Designing a minibinder against TsaE

The target is the tRNA threonylcarbamoyladenosine biosynthesis protein TsaE, from Bacillota.

Target sequence: MMNSLTTRTALELQQAGEHLGQLAMGGEVIILSGELGAGKTTFAQGVARGLGVTDYVTSPTFTLIHTYHGRLTLVHCDFYRLKNLQEAMDIGFLDYLVSDSIVLIEWGEAYIELMPKDYLHITIEPHGEGRLLQVSEGNSVLEKWVSTWQS

Starting binder sequence: LSEFERQYREFLRLFQEESALWDRLQAIPDKGSPEYQRVLREYIEANRRTFGYLESFPLETQARIRAEFIEYQRERFERELRAWRSGGGGRRRR

Every structure and every change in binding described here is predicted, not measured.

Design 1. With F to K at position 11 and F to I at position 77 of the binder, predicted binding worsens sharply. In the parent (the best design so far), F11 in helix 1 only grazes the target's Y80, while F77 in helix 3 rests against its L85, Y111 and L114. The variant cannot be placed reliably on the target, so its contacts are unknown. Either the new charge or the reshaped hydrophobic side chain could be responsible.

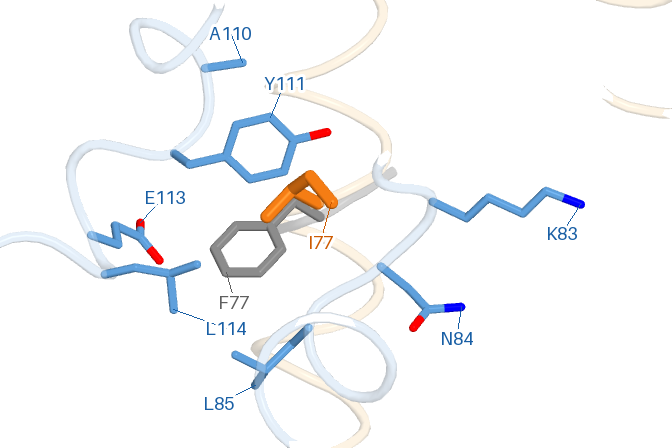
F to I at position 77 near target L85, Y111 and L114, with the old side chain in gray, the new one in orange and target residues in blue. Dashes in these pictures mark polar contacts in a single prediction; the text counts only contacts that most of the models share.

Design 2. The variant with F to L at position 15 and F to Y at position 51 is predicted to perform far worse than the parent. F15 in helix 1 and F51 in helix 2 both touch target Y80, and F51 also meets target L36. No dependable binding mode emerges. Leucine offers less surface and tyrosine adds a polar hydroxyl, so either might disturb this hydrophobic cluster.

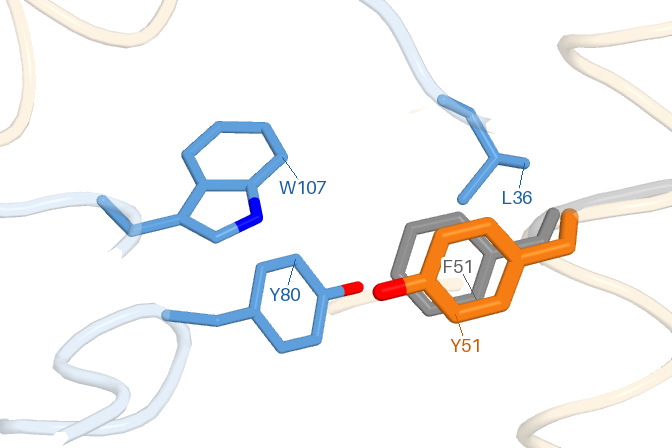
F to Y at position 51, overlaid on the parent's pose, with target L36, Y80 and W107.

Design 3. Substituting I to V at position 70 and R to N at position 74 yields a binder expected to grip the target far less firmly. Both residues sit in helix 3 and touch target A110, with I70 also reaching target E109. The variant's placement is uncertain, but both replacements are shorter and may leave this surface poorly covered.

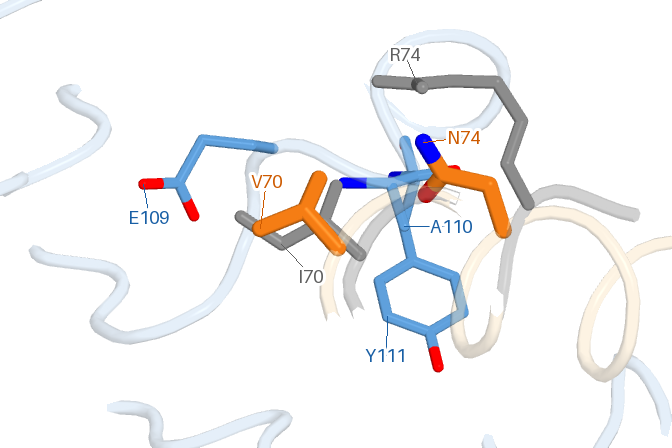
R to N at position 74 and I to V at position 70, overlaid on the parent's pose, with target E109, A110 and Y111.

Design 4. Predicted binding falls steeply with L to I at position 59 and F to Y at position 69, both in helix 3. The parent's L59 just brushes target E35, whereas F69 lies against target Y80 and W107. The modelled complex is too uncertain to interpret. A hydroxyl could be costly among these aromatic rings, though isoleucine might also unsettle the helix.

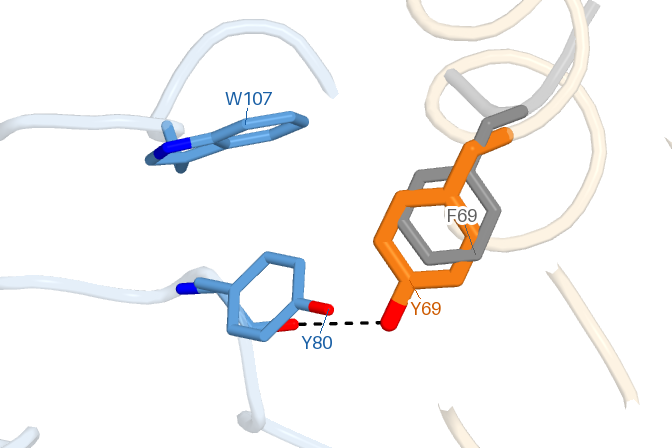
F to Y at position 69, with target Y80 and W107.

Design 5. With R to N at position 74 and F to R at position 77, the binder fares far worse than the parent in the prediction. It finds no well-defined position on the target. Arginine brings a charge to the hydrophobic patch of target L85, Y111 and L114, which is plausibly unfavorable, but the shorter asparagine by target A110 could also contribute.

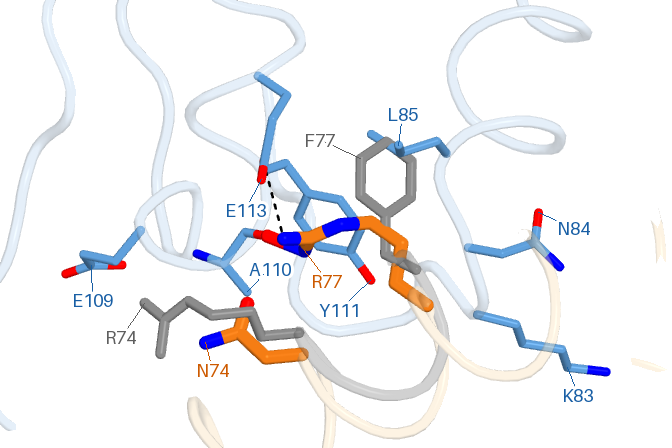
F to R at position 77 and R to N at position 74, with target L85, A110, Y111 and E113.

Design 6. R to H at position 66 and F to L at position 77 give a binder predicted to hold the target less firmly. The parent's R66, in helix 3, lies along target W107, and histidine may lack the reach to replace it. Leucine keeps position 77 hydrophobic. Without a trustworthy structure, the loss cannot be traced to either substitution.

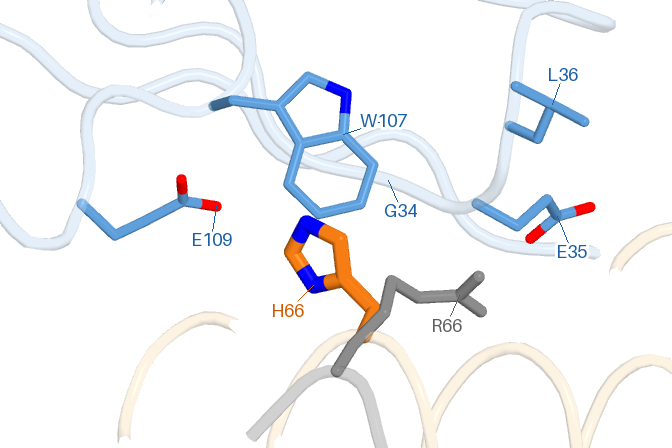
R to H at position 66, with target E35, L36 and W107.

Design 7. Computed binding is much poorer with F to Y at position 51 and R to K at position 74. How the variant docks is unresolved. Lysine preserves the charge next to target A110, while tyrosine again adds a hydroxyl by target L36 and Y80. That tyrosine has now accompanied losses with different partners, which casts suspicion on it without isolating it.

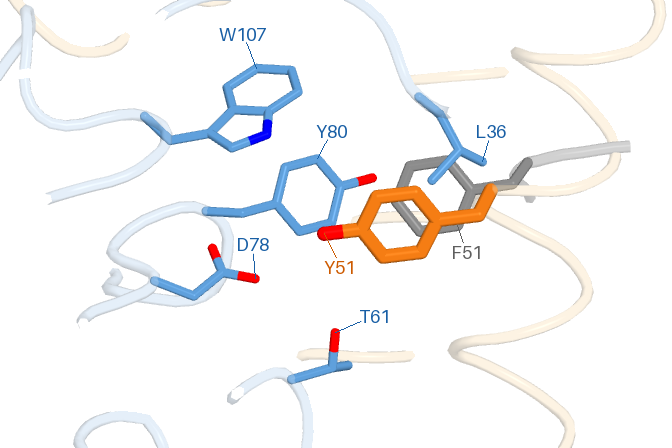
F to Y at position 51, with target L36, Y80 and W107.

Design 8. The variant carrying E to K at position 18 and F to A at position 51 is expected to do far worse than the parent. E18, in helix 1, touches target Y80 and hydrogen bonds to it. Lysine cannot accept a hydrogen bond, and alanine removes the ring that meets target L36 and Y80. Either loss could explain why no convincing complex is found.

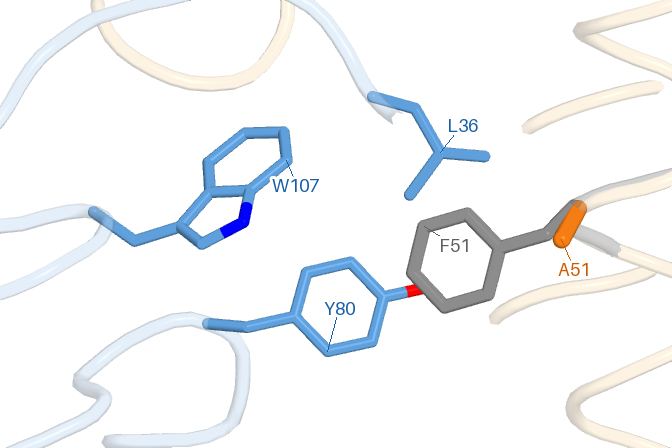
F to A at position 51, overlaid on the parent's pose, with target L36, Y80 and W107.

Design 9. D to E at position 23 and I to M at position 70 yield a much weaker predicted grip. In the parent, D23 in helix 1 forms a salt bridge with target K83, and I70 rests on target E109 and A110. The variant has no reliable placement. Both substitutions keep the general chemistry, so side-chain length or shape may matter at one of these sites.

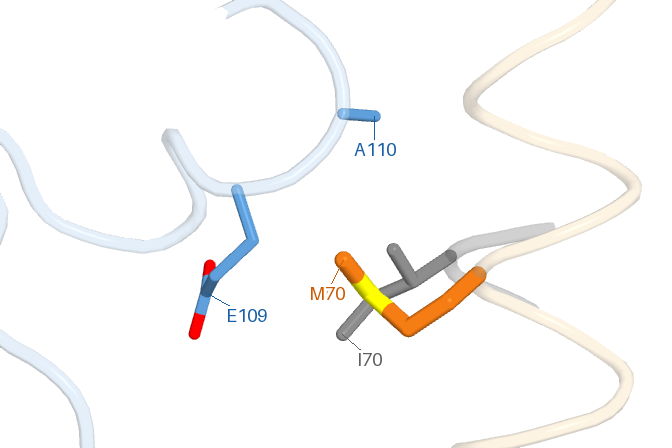
I to M at position 70, overlaid on the parent's pose, with target E109 and A110.

Design 10. Predicted binding improves greatly with Y to E at position 43 and Q to K at position 73. In helix 2, Y43 touches target F62 and R81 and hydrogen bonds to R81; E43 trades these contacts for a salt bridge with R81. In helix 3, Q73 hydrogen bonds to target Y111 and to the backbone of target F79 and Y80. K73 loses the bond to Y111 but still touches it, keeps the backbone bonds and adds one to target L82. Lysine's charged tip suits a cluster of backbone carbonyls, so either substitution could supply the gain. It comes even though binder R76 leaves target K83 and binder D23 now lies near the like-charged target E87. Both substitutions carry forward in the new parent.

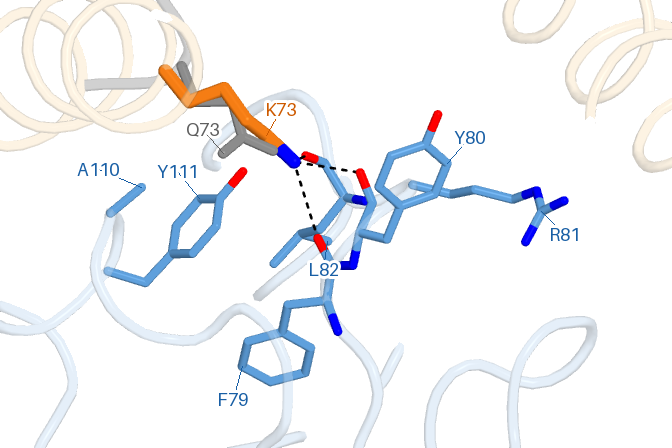
Q to K at position 73, with target F79, Y80, L82 and Y111.

Design 11. With F to W at position 15 and E to F at position 18, the variant is modelled as far inferior to the new parent. Both parental residues touch target Y80, and E18 now pairs with target R81 as well as hydrogen bonding to Y80. The variant cannot be positioned with confidence. Phenylalanine can make neither polar interaction, and tryptophan may crowd the site.

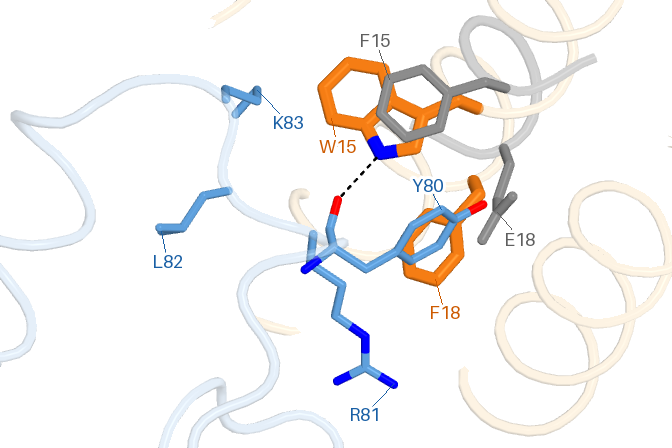
E to F at position 18 and F to W at position 15, with target Y80 and R81.

Design 12. E to W at position 18 and R to Y at position 93 produce a binder expected to grip far more weakly. Its binding mode is undetermined. R93, in the binder's C-terminal loop, has no lasting contact to lose, so the likelier cause is removal of the glutamate that engages target Y80 and R81.

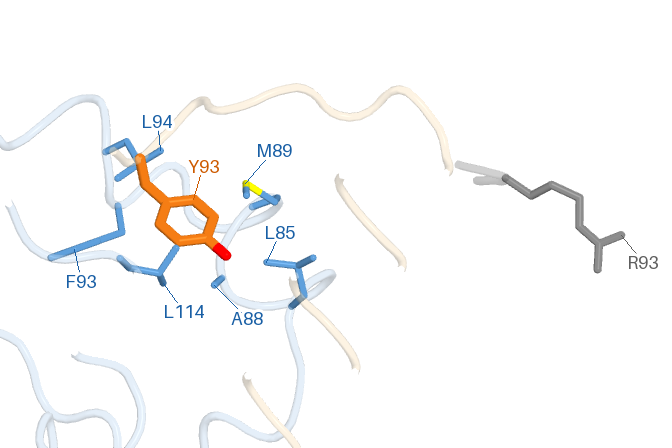
R to Y at position 93, overlaid on the parent's pose, with target L85, M89, F93 and L114.

Design 13. Predicted binding drops heavily with E to R at position 43 and R to F at position 92. The parent's R92, in the same loop, makes no consistent contact, whereas E43 pairs with target R81. No credible complex is obtained, but replacing that salt bridge with facing positive charges is a reasonable explanation.

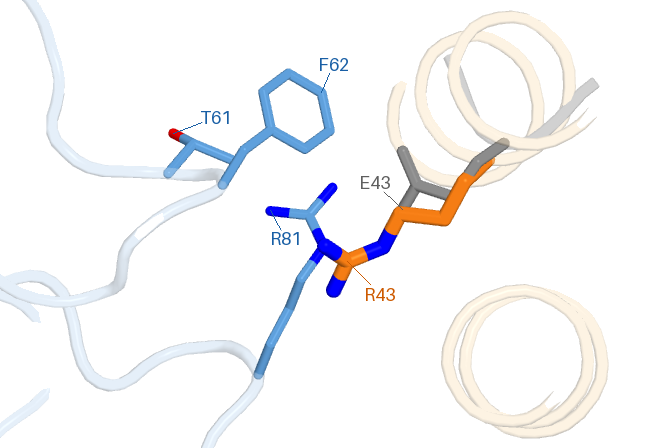
E to R at position 43, overlaid on the parent's pose, with target T61, F62 and R81.

Design 14. The variant with D to N at position 23 and N to E at position 47 is predicted to perform far below the parent. N23 escapes the like charge of target E87 but gives up the salt bridge with target K83, which it now hardly reaches. In helix 2, N47 skims target Y80 and R81, whereas E47 forms a salt bridge with R81. Binder I44 also leaves target F62. Since binder E18 and E43 already engage R81 in the parent, another acid there may add too little to offset the losses.

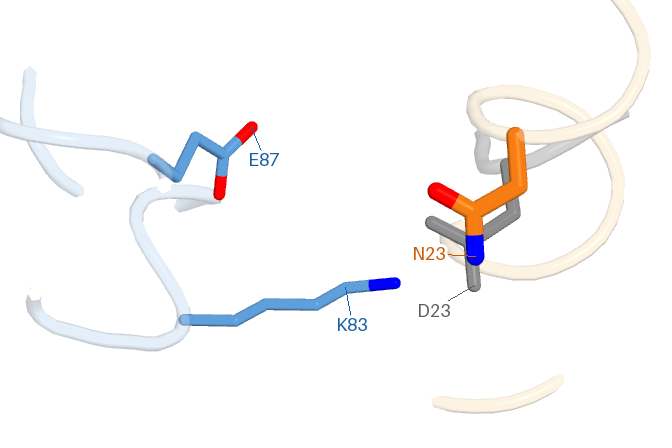
D to N at position 23, with target K83 and E87.

Design 15. D to S at position 23 and E to F at position 80 yield a far looser predicted hold. S23 keeps only a hydrogen bond to target K83. Binder E80, in helix 3, touches target N84 and hydrogen bonds to the backbone of target L85, but the phenylalanine scarcely meets L85. Binder R74 gains a salt bridge with target E113, while binder L54 loses target L36 and binder K73 loses its backbone bond to target F79. The weakened polar anchors probably outweigh the new pairing.

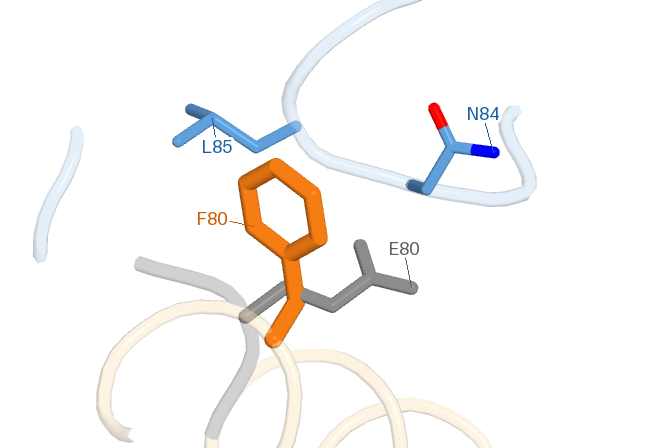
E to F at position 80, with target N84 and L85.

Design 16. Computed binding declines sharply with Q to A at position 62 and F to K at position 69. Q62, in helix 3, makes only glancing contact with target E35, while F69 nestles against target Y80 and W107. The variant's docking is unclear, but exchanging that ring for a flexible, charged side chain seems the more damaging change.

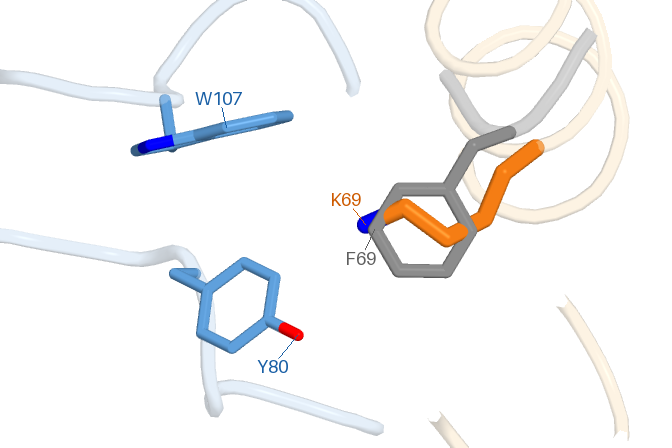
F to K at position 69, overlaid on the parent's pose, with target Y80 and W107.

Design 17. With I to A at position 44 and F to L at position 77, the variant is predicted to perform better than the parent. I44, in helix 2, touches target F62, whereas A44 has no persistent contact. L77 keeps target L85 and Y111 but loses N84 and L114, and binder L59 parts from target P126. These lost contacts do not explain the gain, though smaller side chains might let the helices seat more comfortably. Leucine at 77 also appeared in design 6, so its effect may depend on the accompanying residues. Both substitutions are kept.

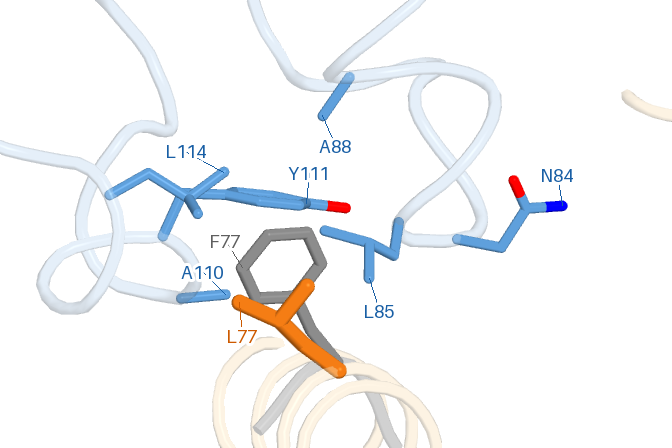
F to L at position 77, with target N84, L85, Y111 and L114.

Design 17 is the best overall, with a confidently modelled interface and far better predicted binding than the start. It carries Y to E at position 43, I to A at position 44, Q to K at position 73 and F to L at position 77.

Final binder sequence: LSEFERQYREFLRLFQEESALWDRLQAIPDKGSPEYQRVLREEAEANRRTFGYLESFPLETQARIRAEFIEYKRERLERELRAWRSGGGGRRRR

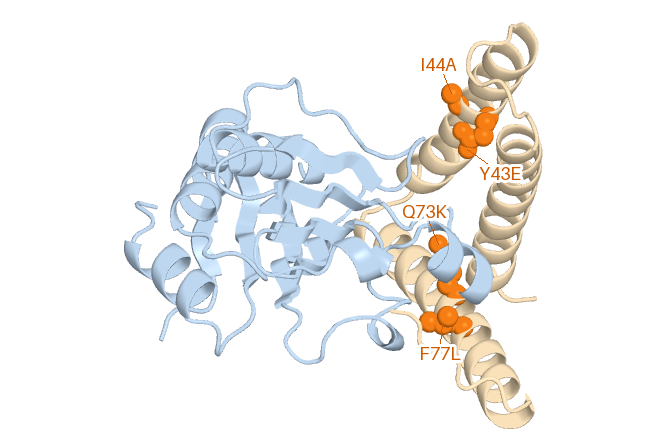
The final complex, with the target in pale blue, the binder in pale orange and side chains that differ from the start as orange spheres.

What does TsaE want from a binder? Because substitutions always came in pairs, each preference is an inference. The predictions favor phenylalanines at binder positions 15, 51 and 69, around target L36, Y80 and W107. They favor keeping I70 and R74 over target A110, R66 against target W107 and E35, and a hydrophobic residue at 77, where leucine suffices, against target L85 and Y111.

Around these contacts, they favor glutamates at binder positions 18 and 43 for target R81, aspartate at 23 for target K83, lysine at 73 for the backbone of target F79, Y80 and L82, and glutamate at 80 for the backbone of target L85. Position 44 can be small.

The predictions argue against adding hydroxyls or charges to the aromatic cluster, replacing the anchoring acids with aromatic rings, or facing target R81 with a positive charge. Even conservative substitutions deserve caution here, and extra contacts do not guarantee better predicted binding.